Biochemist: The target is MoaE, a molybdenum cofactor biosynthesis protein from Methanobacteriaceae, and the design is a 77-residue minibinder.

Target: MIIARIISDYSQVITLDDLTRKIKESPAIGECGAIFTFEGIVRGKDDTLTTDELVLTTPDTSKTRKELEDILHQVQEKHSVKDIAVVHYLGQFQPGDPLFLVAVSGGHRHETRAALEEIIERVKYELDFKKEEKGSAGSKIIMSGG

Starting binder: MPTYTDPQDPRKTAEVEVDENGLVHLILRDASSGPETVREETGVSPMRAILRLRGFGSEDLLRMLQKEISARLKALQ

The two are predicted to dock like this:
Amino acid sequence: MIIARIISDYSQVITLDDLTRKIKESPAIGECGAIFTFEGIVRGKDDTLTTDELVLTTPDTSKTRKELEDILHQVQEKHSVKDIAVVHYLGQFQPGDPLFLVAVSGGHRHETRAALEEIIERVKYELDFKKEEKGSAGSKIIMSGG
Amino acid sequence: MPTYTDPQDPRKTAEVEVDENGLVHLILRDASSGPETVREETGVSPMRAILRLRGFGSEDLLRMLQKEISARLKALQ
Repeated sequence: MIIARIISDYSQVITLDDLTRKIKESPAIGECGAIFTFEGIVRGKDDTLTTDELVLTTPDTSKTRKELEDILHQVQEKHSVKDIAVVHYLGQFQPGDPLFLVAVSGGHRHETRAALEEIIERVKYELDFKKEEKGSAGSKIIMSGG
Repeated sequence: MPTYTDPQDPRKTAEVEVDENGLVHLILRDASSGPETVREETGVSPMRAILRLRGFGSEDLLRMLQKEISARLKALQ
């Protein structure tokens, strides 16, 4: 099972509990010995700077979702893990808000953890997100990876 | 600010408004467990507002308010 979601529609909010429940209901759960999860959250302070607000967009949501889905298929095959769910939010955020959620299940902890690490890195560097941060340094525009 | 009553518990109400900057203002009133409690949040992100509502009332109330917030945000675009 692979779930790849980019959500800019606040009519739906998915939590890590929702994702882990879907994995535990999956046919593959009987083959699984590990679930790893990650929640990327908005950081309010970084050294001497504060962030009050974050706006996250992508130029082409359908393309970004397809790229995310392709990453997850590649990671699933490479690491031989069972289920992967990624939900990435867009829009306006404040410190402590969730930005993206990852859940991975696999037979054993080593490959499952390795898959999680690769997903986090590839989502951060390969997807075409535009960040705008407002805080003590004023507004900044940050491309993906930053 | 429009008021929404929880269809599953009329002792719970939410006042919700989306401002011109896309921030949410809400007042949550809960008289279900004795004297009314009031929680007010001003200028919170849509995500934070929805998470507050998810912990406050029934799924029916949540669904109503998510649709309203989403529609108001879309109208600002």

Where is the site?

Structural biologist: Mostly on target loops, S8 to V13 and Q92 to P98, plus strand residues E53 and Y89. Every structure and outcome here is computed, not measured.

Biochemist: Each round mutates the baseline, the best binder so far. First is V44→I, in strand 4, where valine grazes target Q94. Is predicted binding preserved?

Structural biologist: Yes, essentially. Isoleucine also just brushes Q94, though binder Q66 loses its hydrogen bond to the target's Y10 backbone. The baseline stays.

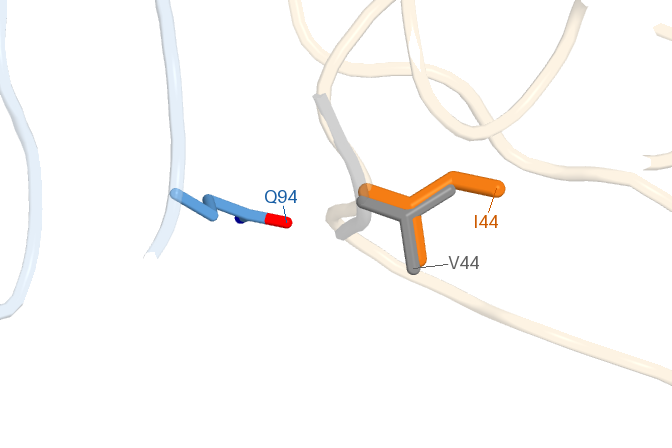
V44→I beside target Q94, with the old side chain gray, the new one orange and target residues blue. The close-ups each come from a single predicted structure, whose polar contacts are dashed; a bond that most other predictions lack is treated as absent in the text.

Biochemist: L23, in strand 3, lightly touches target E53, Q92 and Q94. Does L23→F make the binder stick better?

Structural biologist: Yes, predicted binding improves, and we keep it. The broad ring rests against E53 and Q92, probably covering surface that leucine hardly reaches. Binder P46, S70 and K74 gain packing on target Q92, S11 and D9, respectively. That apparently outweighs binder L51 leaving target P98, and binder R54 losing its bonds to target V13 and D18.

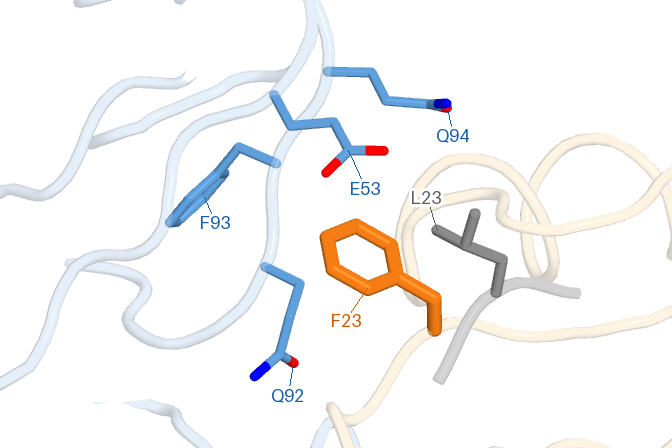
L23→F with target E53, Q92, F93 and Q94.

Biochemist: S70, in helix 2, hydrogen-bonds to the target's D9 backbone and lies against S11. True or false: S70→N would outperform the baseline.

Structural biologist: False, it is predicted to underperform, with no reliable placement on the target. A larger side chain may not fit so close to that loop.

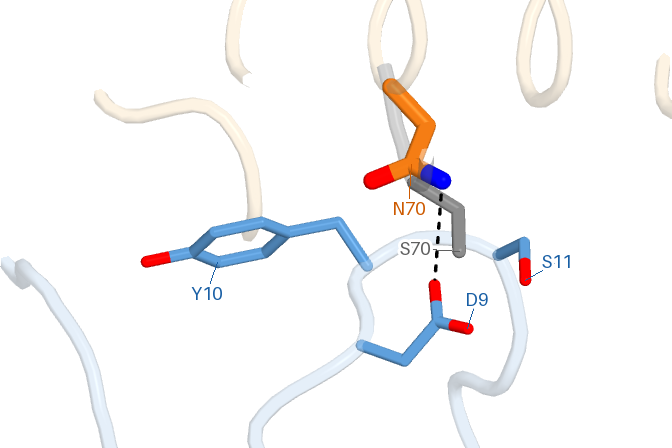
S70→N with target D9, Y10 and S11.

Biochemist: R54, in helix 1, now leans on target V13. Would R54→K give a stronger or weaker binder?

Structural biologist: Stronger, by prediction, so it joins the baseline. Lysine makes no lasting target contact, leaving the gain unexplained.

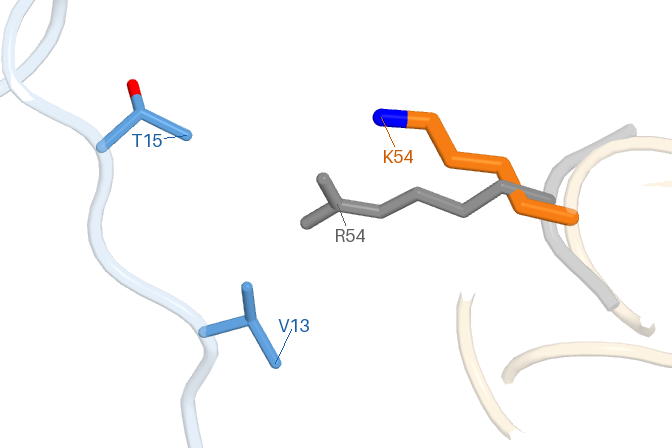
R54→K with target V13 and T15.

Biochemist: Next is E15→A/P46→N/R48→K. E15, in strand 2, is off the interface. In helix 1, P46 sits against target Y10 and Q92, while R48 bonds to the target's P95 backbone and forms a salt bridge with D97. Does the variant lose affinity?

Structural biologist: Yes, predicted affinity falls sharply, and no dependable complex emerges. With simultaneous mutations, this round cannot assign blame.

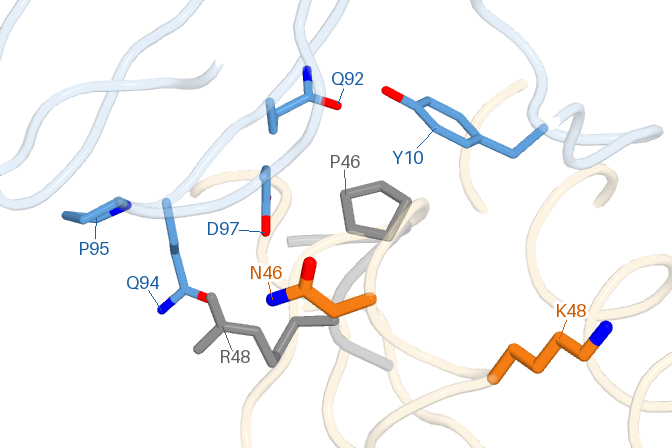
P46→N/R48→K overlaid on the earlier pose, with target Y10, Q92, P95 and D97.

Biochemist: L73, in helix 2, packs against target D9 and Y10. Is binding preserved with L73→F?

Structural biologist: No, predicted binding is reduced. The ring keeps Y10 but trades D9 for Q92. Binder L51 regains target P98, while binder P46 and S70 lose their packing on Q92 and S11. The extra bulk may unsettle its neighbors.

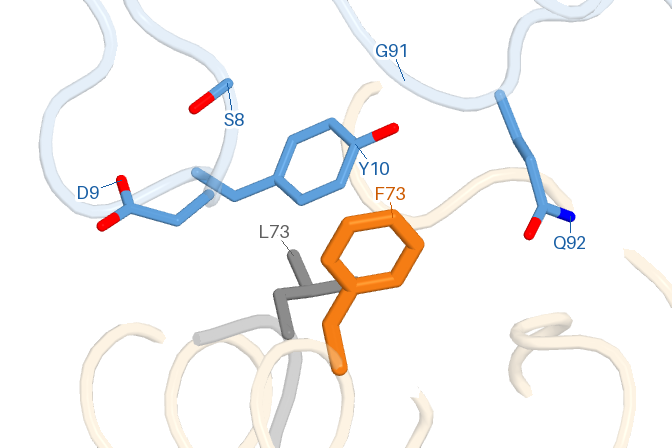
L73→F with target D9, Y10 and Q92.

Biochemist: Does F23→N, replacing the ring against target E53 and Q92, improve binding?

Structural biologist: No, predicted binding is far worse, and the placement is uncertain. Phenylalanine beats both leucine and asparagine, suggesting that a broad nonpolar face matters here, even against polar partners.

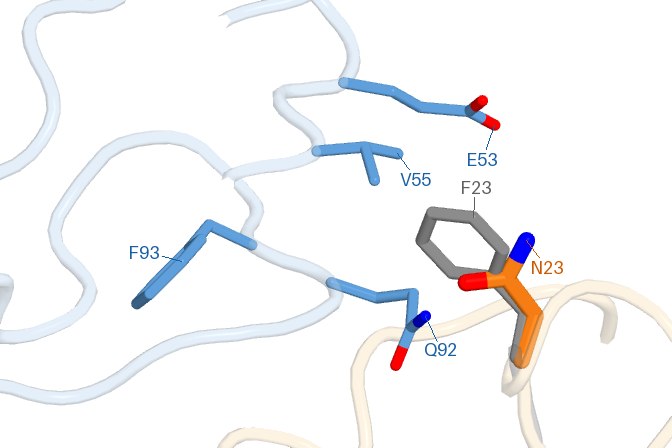
F23→N overlaid on the earlier pose, with target E53, V55, Q92 and F93.

Biochemist: V44 still grazes target Q94, and S70 meets target D9 and S11. True or false: V44→E/S70→Q would beat the baseline.

Structural biologist: False, it is predicted to fall far short, without a trustworthy pose. Crowding at position 70 would fit the asparagine result, but the new negative charge could also contribute.

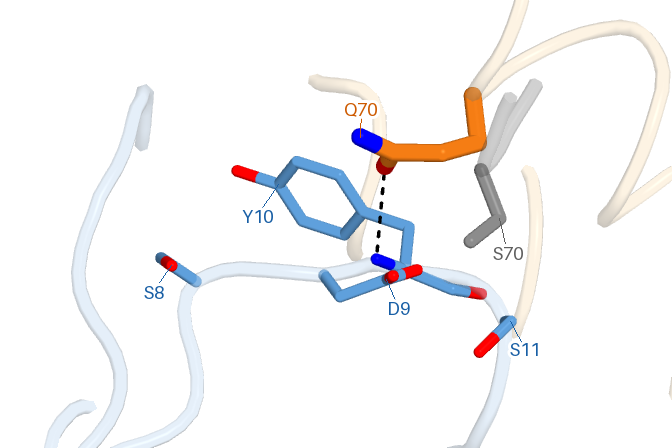
S70→Q with target S8, D9, Y10 and S11.

Biochemist: Now G22→H/G43→R/M47→F. G22, in strand 3, skims target Q92, and G43, in strand 4, skims Q94. M47, in helix 1, nestles among target Y10, V13, Y89 and P98. Stronger or weaker?

Structural biologist: Weaker in the predictions, despite new contacts. H22 hydrogen-bonds to target Q92, and R43 pairs with target E53 but also approaches the like-charged K134. F47 trades target Y89 for D97, and binder K74 loses its packing on target D9. Repulsion or a poorly fitting rigid ring could be responsible, but neither is isolated.

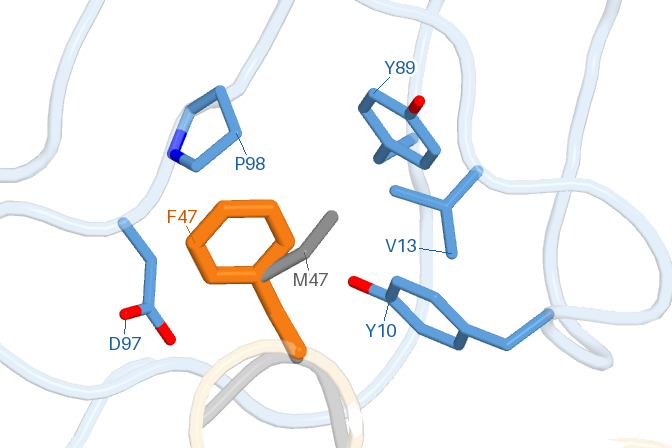
M47→F with target Y10, V13, Y89, D97 and P98.

Biochemist: I50, in helix 1, rests on target Y10 and V13. Does I50→M lose affinity?

Structural biologist: Yes, a loss is predicted. Methionine keeps only V13. Binder F23 and L51 gain contacts, but P46, M47 and S70 each lose some packing. Branched isoleucine probably fills this spot better than a flexible chain.

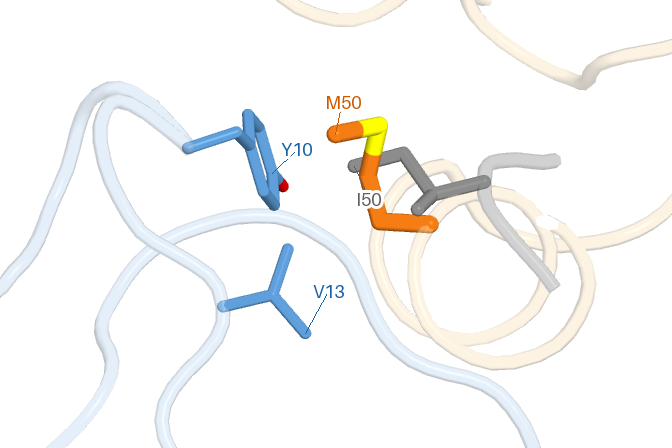
I50→M with target Y10 and V13.

Biochemist: Consider M47→F/R48→S/Q66→H. M47 occupies the target's hydrophobic patch, R48 holds target P95 and D97, and Q66, in helix 2, bonds to the target's Y10 backbone. Is binding preserved?

Structural biologist: No, predicted binding drops steeply, with no credible docking. Serine cannot supply the salt bridge to D97, a plausible cost, though the other mutations may share the blame.

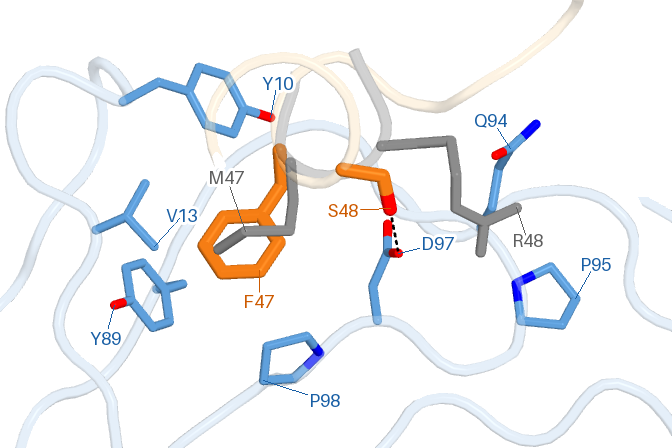
M47→F/R48→S with target Y10, V13, Y89, P95, D97 and P98.

Biochemist: In V44→I/R48→K/K74→R, V44 brushes target Q94, R48 bonds to target P95 and D97, and K74, in helix 2, packs and forms a salt bridge with target D9. Does this stick better?

Structural biologist: Yes, predicted binding improves, and all three carry forward. K48 keeps arginine's bonds and adds packing against Q94 and D97, while I44 and R74 repeat their predecessors' contacts. That snugger fit may help, but no single mutation can take the credit.

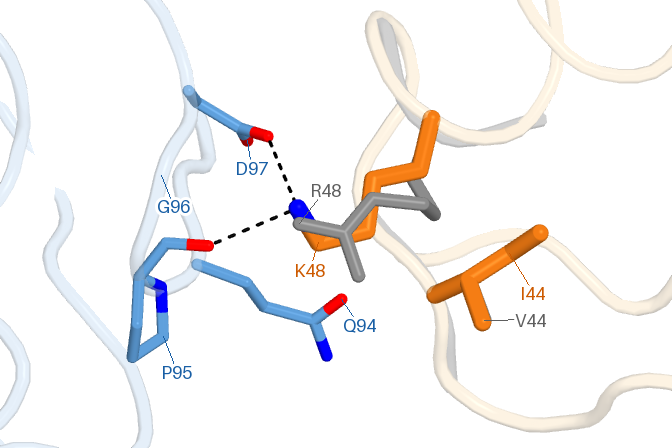
R48→K/V44→I with target Q94, P95, G96 and D97.

Biochemist: T42, in strand 4, has no stable target contact, while P46 lies against target Y10 and Q92. True or false: T42→I/P46→N would outperform the baseline.

Structural biologist: False, it is predicted to do far worse, and its pose is unreliable. Suspicion falls on P46→N, shared with an earlier steep loss.

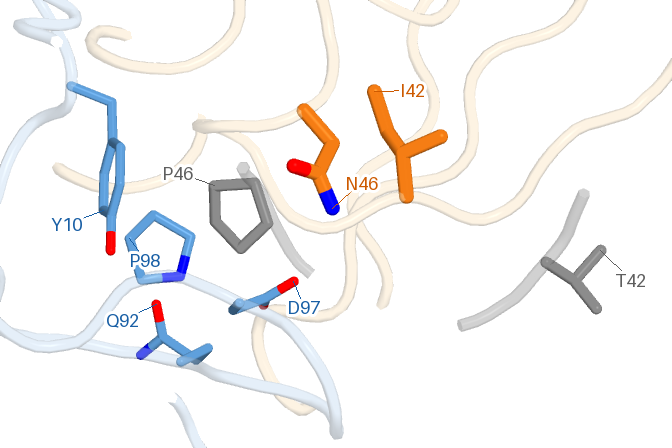
P46→N/T42→I overlaid on the earlier pose, with target Y10, Q92, D97 and P98.

Biochemist: And E15→A/P46→N, changing a residue off the interface and the proline against target Y10 and Q92? Stronger or weaker?

Structural biologist: Much weaker, by prediction, again with no convincing placement. The proline is the likelier cause, though it is not isolated here.

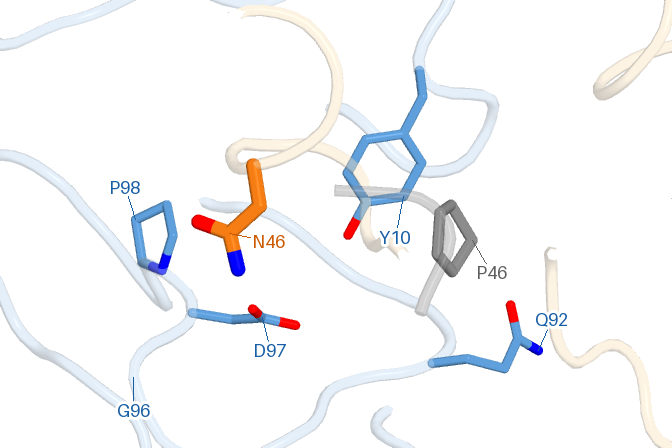
P46→N overlaid on the earlier pose, with target Y10, Q92, D97 and P98.

Biochemist: E15→A/T42→I changes two strand residues, neither steadily touching the target. Does it lose affinity?

Structural biologist: No, it gains predicted affinity and becomes the baseline. Neither new side chain engages the target, so contacts offer no explanation. Their tolerance together does further implicate P46→N in the earlier losses.

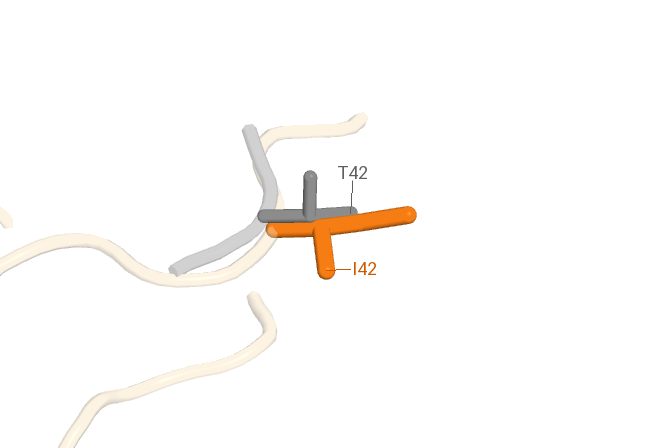
T42→I, with no target residue close enough to draw.

Biochemist: Next is P2→K/P46→N/I50→A. P2 is in a loop clear of the target, P46 touches target Y10 and Q92, and I50 touches Y10 and V13. Is binding preserved?

Structural biologist: No, predicted binding is greatly reduced, and the binder finds no assured position. Two of these mutations remove nonpolar surface from around Y10, though their costs cannot be separated.

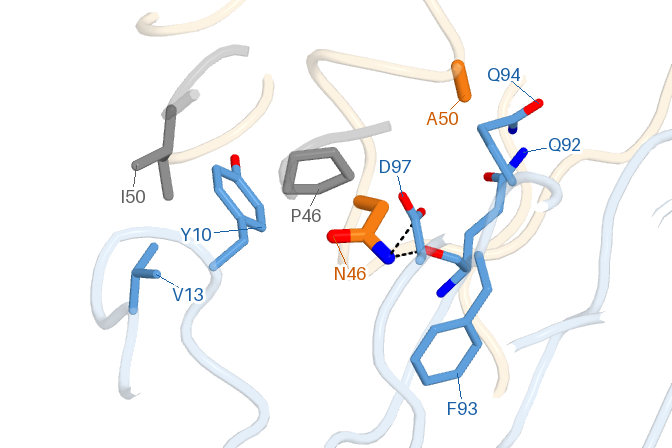
P46→N/I50→A with target Y10, V13 and Q92.

Biochemist: Does P46→N alone, replacing the ring against target Y10 and Q92, improve binding?

Structural biologist: No, predicted binding is far worse, with no reliable pose. This mutation could therefore account for the losses in every combination containing it. Proline probably both stiffens the start of helix 1 and offers the tyrosine a compact nonpolar surface.

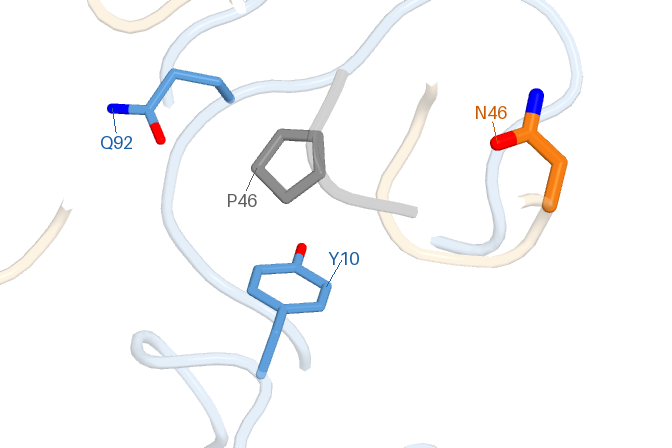
P46→N overlaid on the earlier pose, with target Y10 and Q92.

Biochemist: Which design comes out best overall?

Structural biologist: The one carrying E15→A/L23→F/T42→I/V44→I/R48→K/R54→K/K74→R. It is predicted to bind far better than the start, with a confidently modelled interface.

Final binder: MPTYTDPQDPRKTAAVEVDENGFVHLILRDASSGPETVREEIGISPMKAILRLKGFGSEDLLRMLQKEISARLRALQ

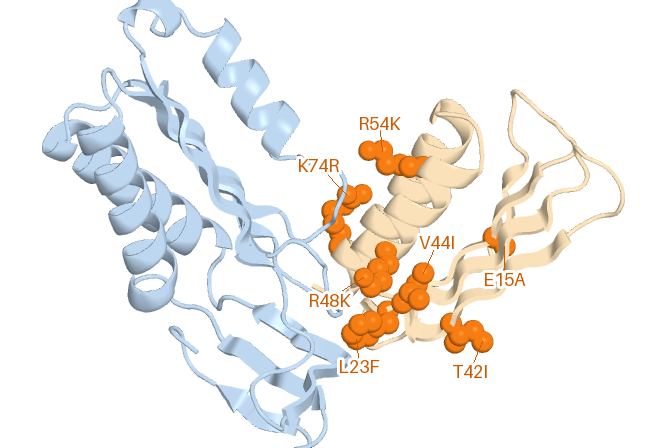
The final complex, with the target pale blue, the binder pale orange and side chains that differ from the start as orange spheres.

Biochemist: So what does this target want from a binder?

Structural biologist: The predictions favor a closely fitted nonpolar core around target Y10 and V13: proline at binder position 46, isoleucine at 50, leucine at 73, and methionine at 47, which also reaches target Y89 and P98. Beside it, an aromatic ring at 23 covers target E53 and Q92.

Positive side chains at binder positions 48 and 74 pair with target D97 and D9. A small serine at 70, with Q66 and Q77, hydrogen-bonds to the backbone of the target's S8 to S11 stretch. Binder N21 bonds to target Q92, and binder G43 and S45 to target Q94, although N21, S45 and Q77 are never varied.

The predictions argue against asparagine at 23 or 46, enlarging 70 or 73, and methionine at 50. Phenylalanine at 47 and loss of the charge at 48 also look unfavorable, but that evidence comes only from combined mutations.